# Side-chain replacements in an antibody Fv against H/ACA ribonucleoprotein complex subunit 2

Target, eukaryotic H/ACA ribonucleoprotein complex subunit 2 (residues cited without a prefix): MRYSNDTDCNSKIFPLAEKELQNKLIEFVQQAQQNGFVKKGANEATKALNRGKADIVIIAADTKPIEIVLHLPILCEDKNVPYVFVGSKAALGRACGVSRDVIAVAIINDKGKSAPSVETMKDEIEKLLF

Starting Fv (heavy chain H: and light chain L:, each numbered sequentially): VH: QVQLQQSGADLVRPGASVKLSCTASGFTLTRNYIHWVKQRPEQGLEWIGRINAGNGKTKYAPKFQDKATLTADTSSNTAYLQLSSLTSEDTAVYYCGRNRQVASWGQGTTLTVSS VL: DIVMTQSQKLMSTSVGDRVSITCKASQIVGSYLAWYQQKPGQSPKPLIYLASNRNTGVPDRFTGSGSGTDFTLTINNVQSDDLADYFCLQADSNPYTFGAGTKLELK

Structure prediction before any mutation:
Amino acid sequence: MRYSNDTDCNSKIFPLAEKELQNKLIEFVQQAQQNGFVKKGANEATKALNRGKADIVIIAADTKPIEIVLHLPILCEDKNVPYVFVGSKAALGRACGVSRDVIAVAIINDKGKSAPSVETMKDEIEKLLF
Amino acid sequence: QVQLQQSGADLVRPGASVKLSCTASGFTLTRNYIHWVKQRPEQGLEWIGRINAGNGKTKYAPKFQDKATLTADTSSNTAYLQLSSLTSEDTAVYYCGRNRQVASWGQGTTLTVSS
Amino acid sequence: DIVMTQSQKLMSTSVGDRVSITCKASQIVGSYLAWYQQKPGQSPKPLIYLASNRNTGVPDRFTGSGSGTDFTLTINNVQSDDLADYFCLQADSNPYTFGAGTKLELK
Repeated sequence: MRYSNDTDCNSKIFPLAEKELQNKLIEFVQQAQQNGFVKKGANEATKALNRGKADIVIIAADTKPIEIVLHLPILCEDKNVPYVFVGSKAALGRACGVSRDVIAVAIINDKGKSAPSVETMKDEIEKLLF
Repeated sequence: QVQLQQSGADLVRPGASVKLSCTASGFTLTRNYIHWVKQRPEQGLEWIGRINAGNGKTKYAPKFQDKATLTADTSSNTAYLQLSSLTSEDTAVYYCGRNRQVASWGQGTTLTVSS
Repeated sequence: DIVMTQSQKLMSTSVGDRVSITCKASQIVGSYLAWYQQKPGQSPKPLIYLASNRNTGVPDRFTGSGSGTDFTLTINNVQSDDLADYFCLQADSNPYTFGAGTKLELK
């Protein structure tokens, strides 16, 4: 008998941040937003990735349908940009300072400057890939 | 199919160097972190390090920093582990692996260092 | 280096049983804990990442739990195919370190 890789939705959500890391990521997004380093939304994240401006991409795992964000992991891998799923689009929205859900964000670099603590957060996300 | 194919078993003399290979098929190496692990029966599994094959950046366990060199060749879709100044302690099975949604590990390379 | 202790080297079980394999870290590793399965002559296979998340293709009878220093891999409804060595790994601090393993065998 072998493991079955059935086509359930959980196999599409990888890597998923655990509760402690999700809290760190939400705080990081809030801080990056306050300093002007966040692009909100799947389309804006896509543009940032294509322009080489994205340092990190964070994606909401409760996006319905999930397929509308599944191009982001592929694009992040092509651009060699760290990415991670968090559980709640509502929490991402609040972290960005908006009252709506946000299904994805990109943490950007701007004019040679990076968001505070971005290198520490890249290291945290790398641990998920092992 | 997604695979990592490792080079065959090798028998080498103490003091030599060896370069073990790990070739990807079914995916592009540059989109991946490639990890290397050493396994010995009595010492178990040891993480050697990893390479970001897209930019060549490496991270090593301190124990292996002067022993191992990780490289990647994007044109051949192959990652390499070079081990230098071989001793009997380097006799082991060496694995390469990636962790994506479909995790893939190579079949392992047995290295024997013997006089 | 963080020492990962799997206190039981060998566990005997029967098909259909529930087993729990433990792993204890010598210092806090948060949730940066993975579980690997290895069968004789095969490479390690990832089972669990971040203490509790199943890797792709891992049946839901495998459950990871714990945080901080104390972690458990639980296998419900053990199948004959689950007979293997199981290793924990911490990825909080360099060097990443494995436990010595727990072998699961049939009675």

Binding was never measured; all structures and outcomes below are computed predictions.

## Candidate 1: H:R100M

Upon H:R100M, the complex was predicted to form less readily than with the starting design. H:R100, in CDR-H3, had packed against target E77 and formed a salt bridge with it. Methionine retains a long, flexible chain but has no charge, so the loss of that ion pair was a likely cause. The variant could not be placed on the target reliably, leaving its contacts unknown. The starting design remained the baseline.

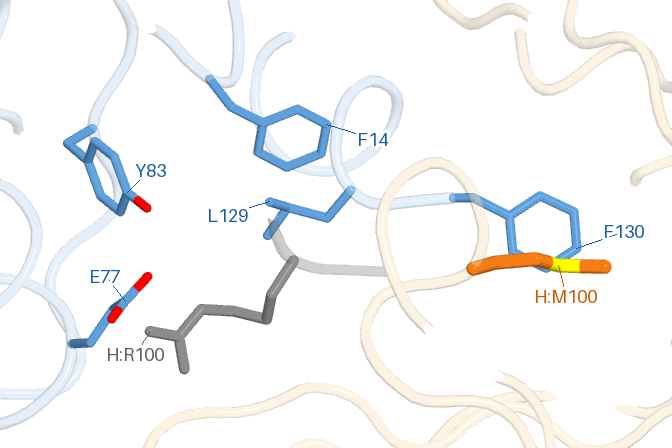
H:R100M overlaid on the earlier pose near target E77, F14 and Y83, with the old side chain in gray, the new one in orange and target residues in blue. Dashes in these pictures mark polar contacts in a single prediction; the text follows the consensus of the predictions, so the two can differ.

## Candidate 2: H:H35I, H:Q101N and L:D92Q

The variant combining H:H35I, H:Q101N and L:D92Q was predicted to be strongly beneficial. In CDR-H1, H:I35 packed against the target's C-terminal F130 as the histidine had, but with a wholly nonpolar side chain, and H:R50 gained contact with F130 too. In CDR-H3, the shorter H:N101 kept the contact with F14 and added a hydrogen bond to the S11 backbone. In CDR-L3, L:Q92 gave up the salt bridge to K127 while preserving a hydrogen bond to it through its own backbone.

This comparison alone could not divide the gain among the three replacements. All were carried forward as the new baseline.

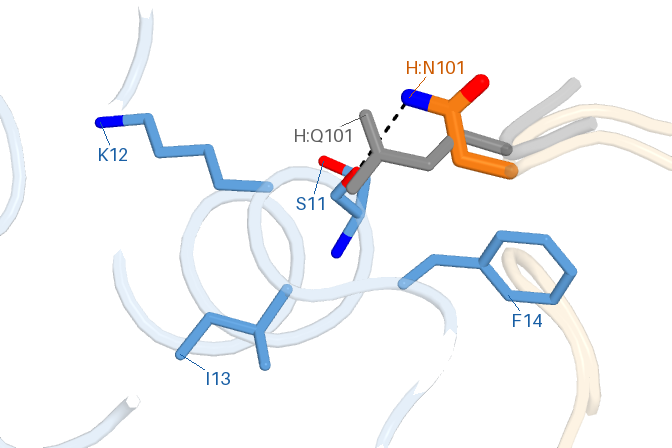
H:Q101N beside target S11, K12, I13 and F14.

## Candidate 3: L:A34W

The effect of L:A34W was to lower predicted affinity. L:A34, in CDR-L1, had only grazed F130. Tryptophan packed against K127, L128 and F130 and hydrogen-bonded to the F130 backbone, while H:N99 and L:A91 also came into contact with F130. However, the binder shifted, H:R50 left F130, and L:Y32 lost its packing and its hydrogen bond to the backbone at E124. The large indole apparently made its contacts at the expense of established ones, and it was not retained.

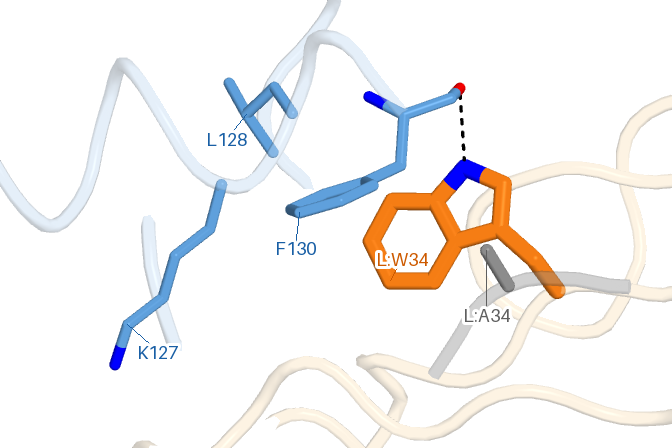
L:A34W with target K127, L128 and F130.

## Candidate 4: H:R50K, L:Y32F and L:A91S

With H:R50K, L:Y32F and L:A91S together, modelled complex formation was less favorable. The binder adopted a different pose. In CDR-H2, H:K50 still packed against F130 and hydrogen-bonded to its backbone, but lacked the arginine's salt bridge to E126. L:Y32 in CDR-L1 had packed against E124 and K127 and hydrogen-bonded to both the side chain and backbone of E124; L:F32 lay instead against F14 and E77. L:S91 in CDR-L3 made no consistent contact, where alanine had brushed K127 and F130.

Losing polar anchors on the target's last helix may have allowed the reorientation, although no single replacement could be blamed. The baseline was unchanged.

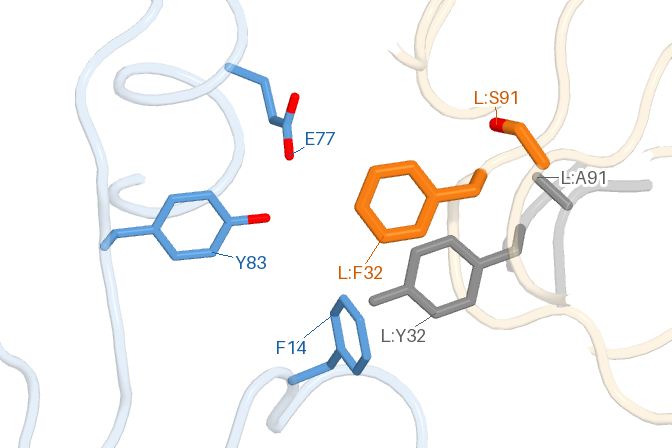
L:Y32F and L:A91S with target F14, E77 and Y83, the earlier binder overlaid on the variant's pose.

## Candidate 5: H:I35H

The H:I35H reversion was judged strongly detrimental in the prediction. Histidine still packed against F130 and added a hydrogen bond to E126, but the pose shifted. H:Y33 lost its packing on L129, H:R50 lost F130, and H:N99 gained contact with F130 while losing its hydrogen bond to the L129 backbone.

Because it undid just one replacement from candidate 2, this variant showed that isoleucine mattered to the baseline. An aliphatic side chain probably seated the phenyl ring of F130 better than a polar imidazole did. H:I35 was kept.

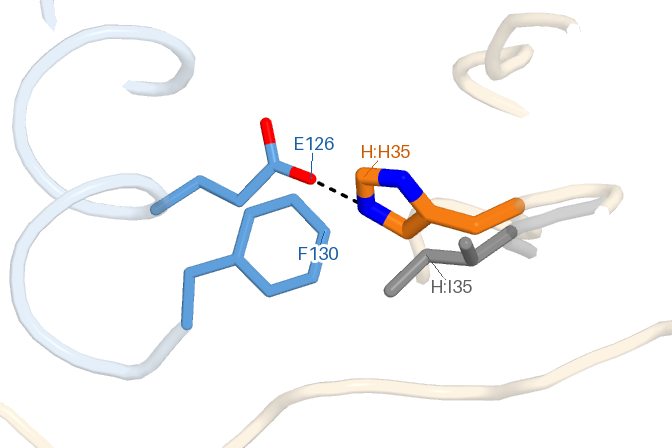
H:I35H with target E126 and F130, the earlier binder overlaid on the variant's pose.

## Candidate 6: H:Y33F, L:Y32S and L:Y49S

Together, H:Y33F, L:Y32S and L:Y49S sharply lowered predicted affinity. In the baseline, H:Y33 of CDR-H1 packed against E126 and L129, and L:Y32 held E124 and K127. The framework residue L:Y49 lay against F14 and P15 and hydrogen-bonded to the L16 backbone. The replacements removed a hydroxyl from the first and the aromatic ring from the other two, plausibly weakening two separate patches at once. No dependable pose emerged to test this reading, and all three tyrosines were kept.

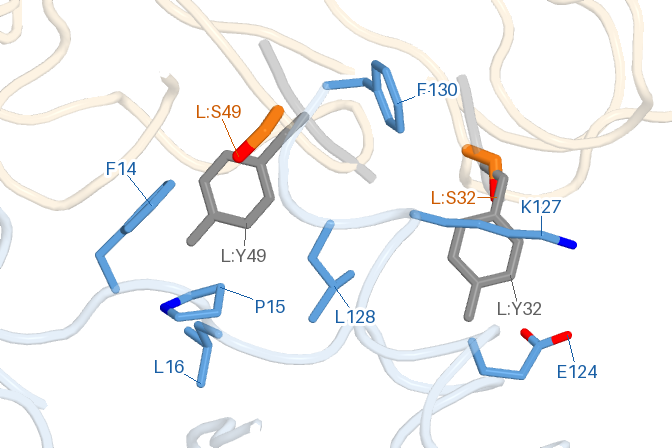
L:Y49S and L:Y32S with target F14, P15, L16, E124 and K127.

## Candidate 7: L:Q92D

Upon L:Q92D, the complex was expected to form about as readily as the baseline. Both residues hydrogen-bonded to K127 through their own backbone, an interaction that requires no particular side chain. The starting design's salt bridge did not return with the aspartate. This reversion suggested that L:D92Q had contributed little to candidate 2. L:Q92 stayed in the baseline.

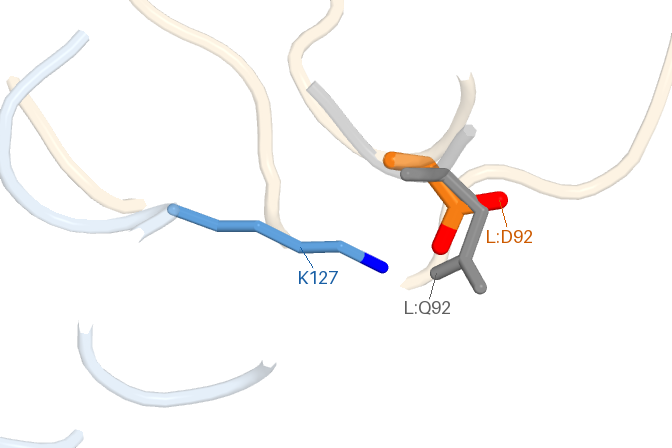
L:Q92D beside target K127.

## Candidate 8: H:N99K, H:N101M and L:Y96F

For H:N99K, H:N101M and L:Y96F combined, the computed verdict was strongly detrimental. In CDR-H3, H:K99 still packed against L129 and reached F14, but hydrogen-bonded to the backbone of F130 rather than L129. H:M101 lost the asparagine's contacts with S11 and F14, and instead bonded to E77 through its backbone. In CDR-L3, L:F96 packed against F130 as tyrosine had. Elsewhere, L:A91 gained F130 and H:Y33 lost L129.

The short asparagines may have been better suited to reaching the nearby target backbone, but the three effects were not separated. None of the replacements was adopted.

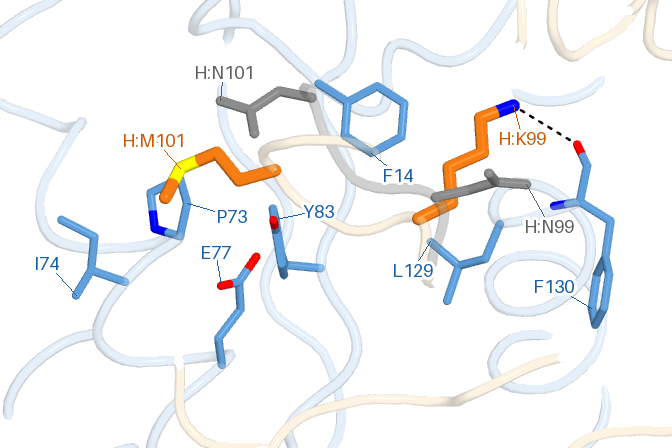
H:N101M and H:N99K with target F14, E77, L129 and F130.

## Candidate 9: L:T56W, L:Q92K and L:Y96R

The effect of L:T56W, L:Q92K and L:Y96R was a large drop in predicted affinity. In CDR-L2, L:W56 failed to maintain the threonine's contact with S11. L:K92 placed a positive charge close to K127, and L:R96 traded aromatic packing on F130 for hydrogen bonds to the backbone of L129 and F130. The pose shifted: F130 left H:I35 and H:R50 for L:A34, L:P46 and L:Y49, and H:Y33 lost L129.

Charge repulsion and disruption of the F130 pocket were both plausible causes. The baseline was retained.

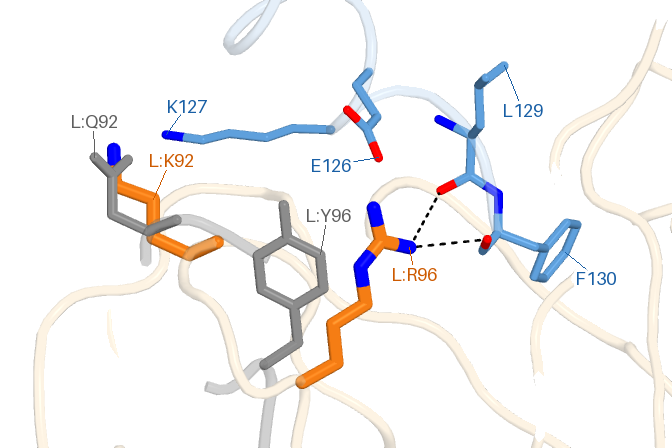
L:Y96R and L:Q92K with target E126, K127, L129 and F130.

## Candidate 10: L:N55H

Upon L:N55H, the complex was predicted to form more readily. The asparagine in CDR-L2 had made only marginal contact with F14, whereas histidine packed against it. A flat imidazole offers more surface to a phenyl ring than a small amide does, which may explain the gain. The framework residue L:Y36 also acquired a hydrogen bond to the F130 backbone. L:H55 entered the baseline.

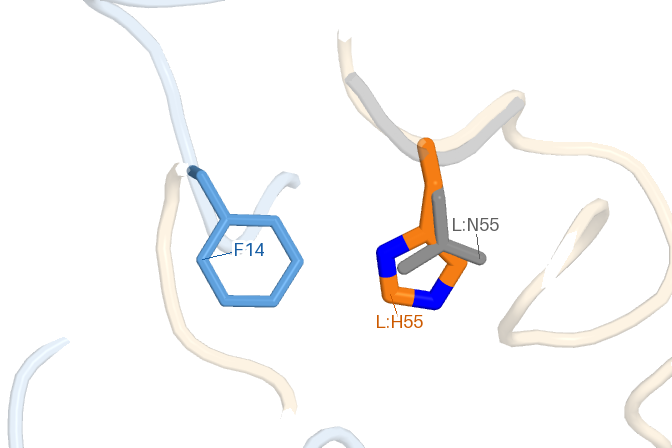
L:N55H beside target F14.

## Candidate 11: L:L50Q

The L:L50Q variant was rated beneficial in the prediction. Leucine at this CDR-L2 position had packed against A17, E18, L21 and L128. Glutamine kept the packing on E18 and L128 and added a hydrogen bond to the E18 backbone, while L:S31 lost its hydrogen bond to E18. An amide able to pair with the loop's backbone apparently suited this partly polar site better than broader hydrophobic contact. L:Q50 was carried forward.

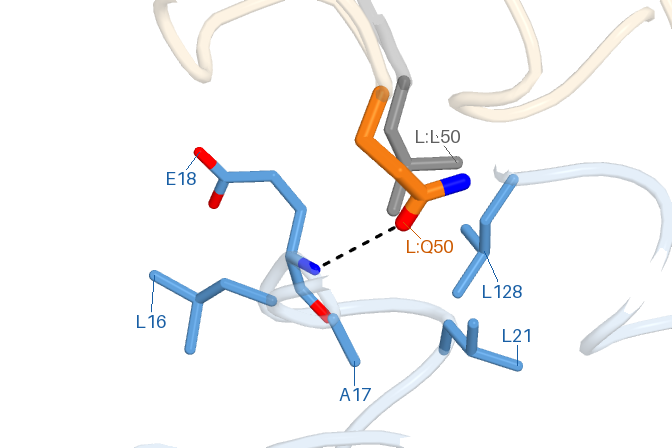
L:L50Q with target A17, E18, L21 and L128.

## Candidate 12: H:Y33W, H:N99H and L:N53W

Together, H:Y33W, H:N99H and L:N53W greatly reduced predicted affinity. The local contacts did little to explain this. H:W33 still packed against E126 and L129, and H:H99 preserved the interactions with L129 while adding F130. In CDR-L2, L:W53 kept the hydrogen bond to the L16 backbone and added packing on Y3, L16 and E18.

Around F130, L:A91 gained contact, but the H:R50 packing and L:Y36 hydrogen bond were lost. The bulkier side chains may therefore have disturbed how F130 sat in its pocket. The baseline was unchanged.

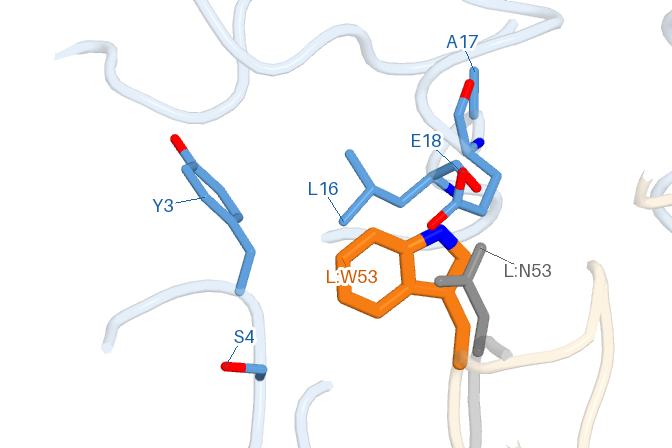
L:N53W with target Y3, L16 and E18.

## Candidate 13: L:T56S

With L:T56S, modelled complex formation was about as favorable as before. Threonine had packed against S11, and serine, one methyl group smaller, only skimmed it. This contact appeared to contribute little. L:T56 was kept.

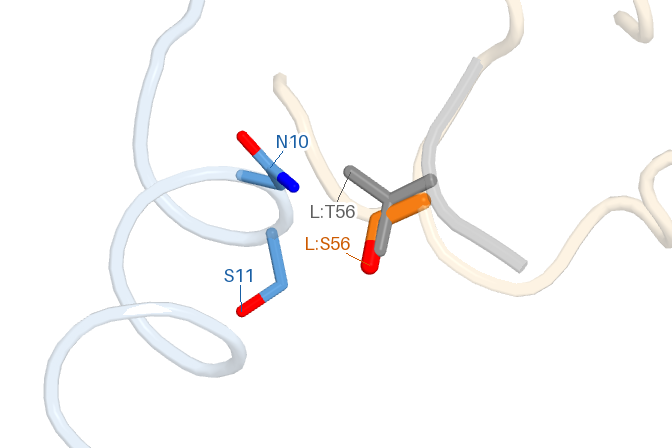
L:T56S beside target N10 and S11.

## Candidate 14: L:A34Y

The computed verdict on L:A34Y was detrimental. Where alanine had scarcely reached F130, tyrosine packed against it and hydrogen-bonded to the K127 backbone. L:A91 also gained F130, but H:R50 moved its packing from F130 to E126. The H:K59 salt bridge to E126 and the L:Y36 hydrogen bond to F130 both disappeared. As with tryptophan, a large ring here seemed to displace more useful interactions than it supplied, and L:A34 was retained.

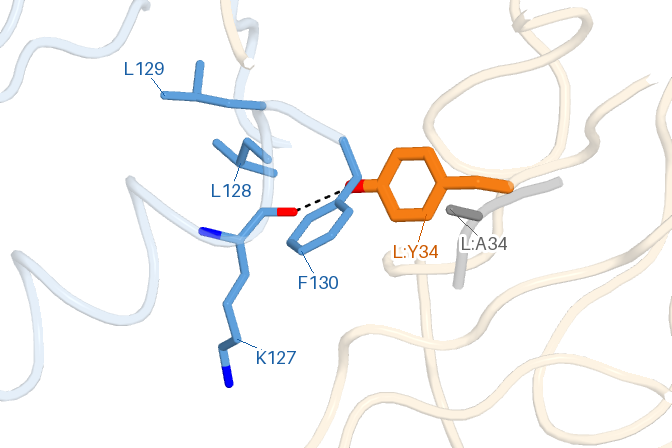
L:A34Y with target K127, L128, L129 and F130.

## Final design

The best design was candidate 11, which carried H:H35I, H:Q101N, L:L50Q, L:N55H and L:D92Q. It was predicted to bind far better than the starting Fv, with a confidently modelled interface.

Final Fv sequence: VH: QVQLQQSGADLVRPGASVKLSCTASGFTLTRNYIIWVKQRPEQGLEWIGRINAGNGKTKYAPKFQDKATLTADTSSNTAYLQLSSLTSEDTAVYYCGRNRNVASWGQGTTLTVSS VL: DIVMTQSQKLMSTSVGDRVSITCKASQIVGSYLAWYQQKPGQSPKPLIYQASNRHTGVPDRFTGSGSGTDFTLTINNVQSDDLADYFCLQAQSNPYTFGAGTKLELK

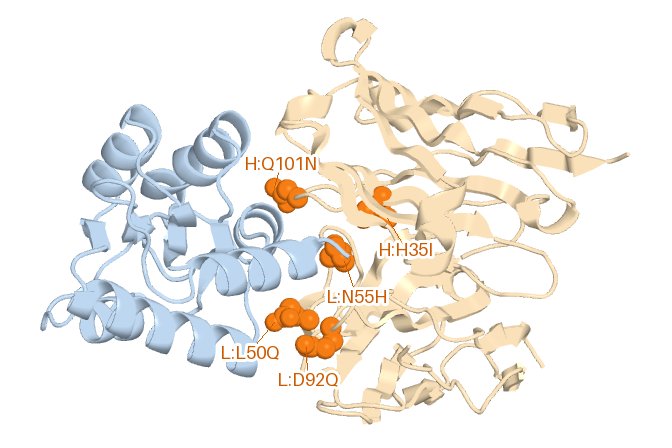
The whole final complex, with the target in pale blue, the binder in pale orange and side chains that differ from the start as orange spheres.

## What the predictions favored

The predictions favored a largely nonpolar pocket for target F130, formed by H:I35, H:W47, H:R50, L:L89 and L:Y96, with L:Y36 bonding to the F130 backbone. Isoleucine was strongly preferred to histidine at H:35, and alanine to large aromatics at L:34. Beside this pocket, H:Y33 and H:N99 held L129, and L:Y32 held E124 and K127.

Acidic target residues were met by basic side chains: H:R100 at E77, H:R31 at D78, and H:R50 and H:K59 at E126. Along the target's S11 to E18 stretch, the favored design placed the rings of L:Y49 and L:H55 against F14, and used the amides of H:N101, L:N53 and L:Q50 to hydrogen-bond to the backbone. L:92 tolerated glutamine or aspartate, and L:56 threonine or serine.

The predictions argued against removing the charge at H:100 or crowding F130. Less certainly, since the replacements came in groups, they disfavored stripping the interface tyrosines, lengthening the CDR-H3 asparagines, and placing positive charge beside K127 or in the F130 pocket. Additional contacts were a poor guide to predicted affinity when they displaced existing ones.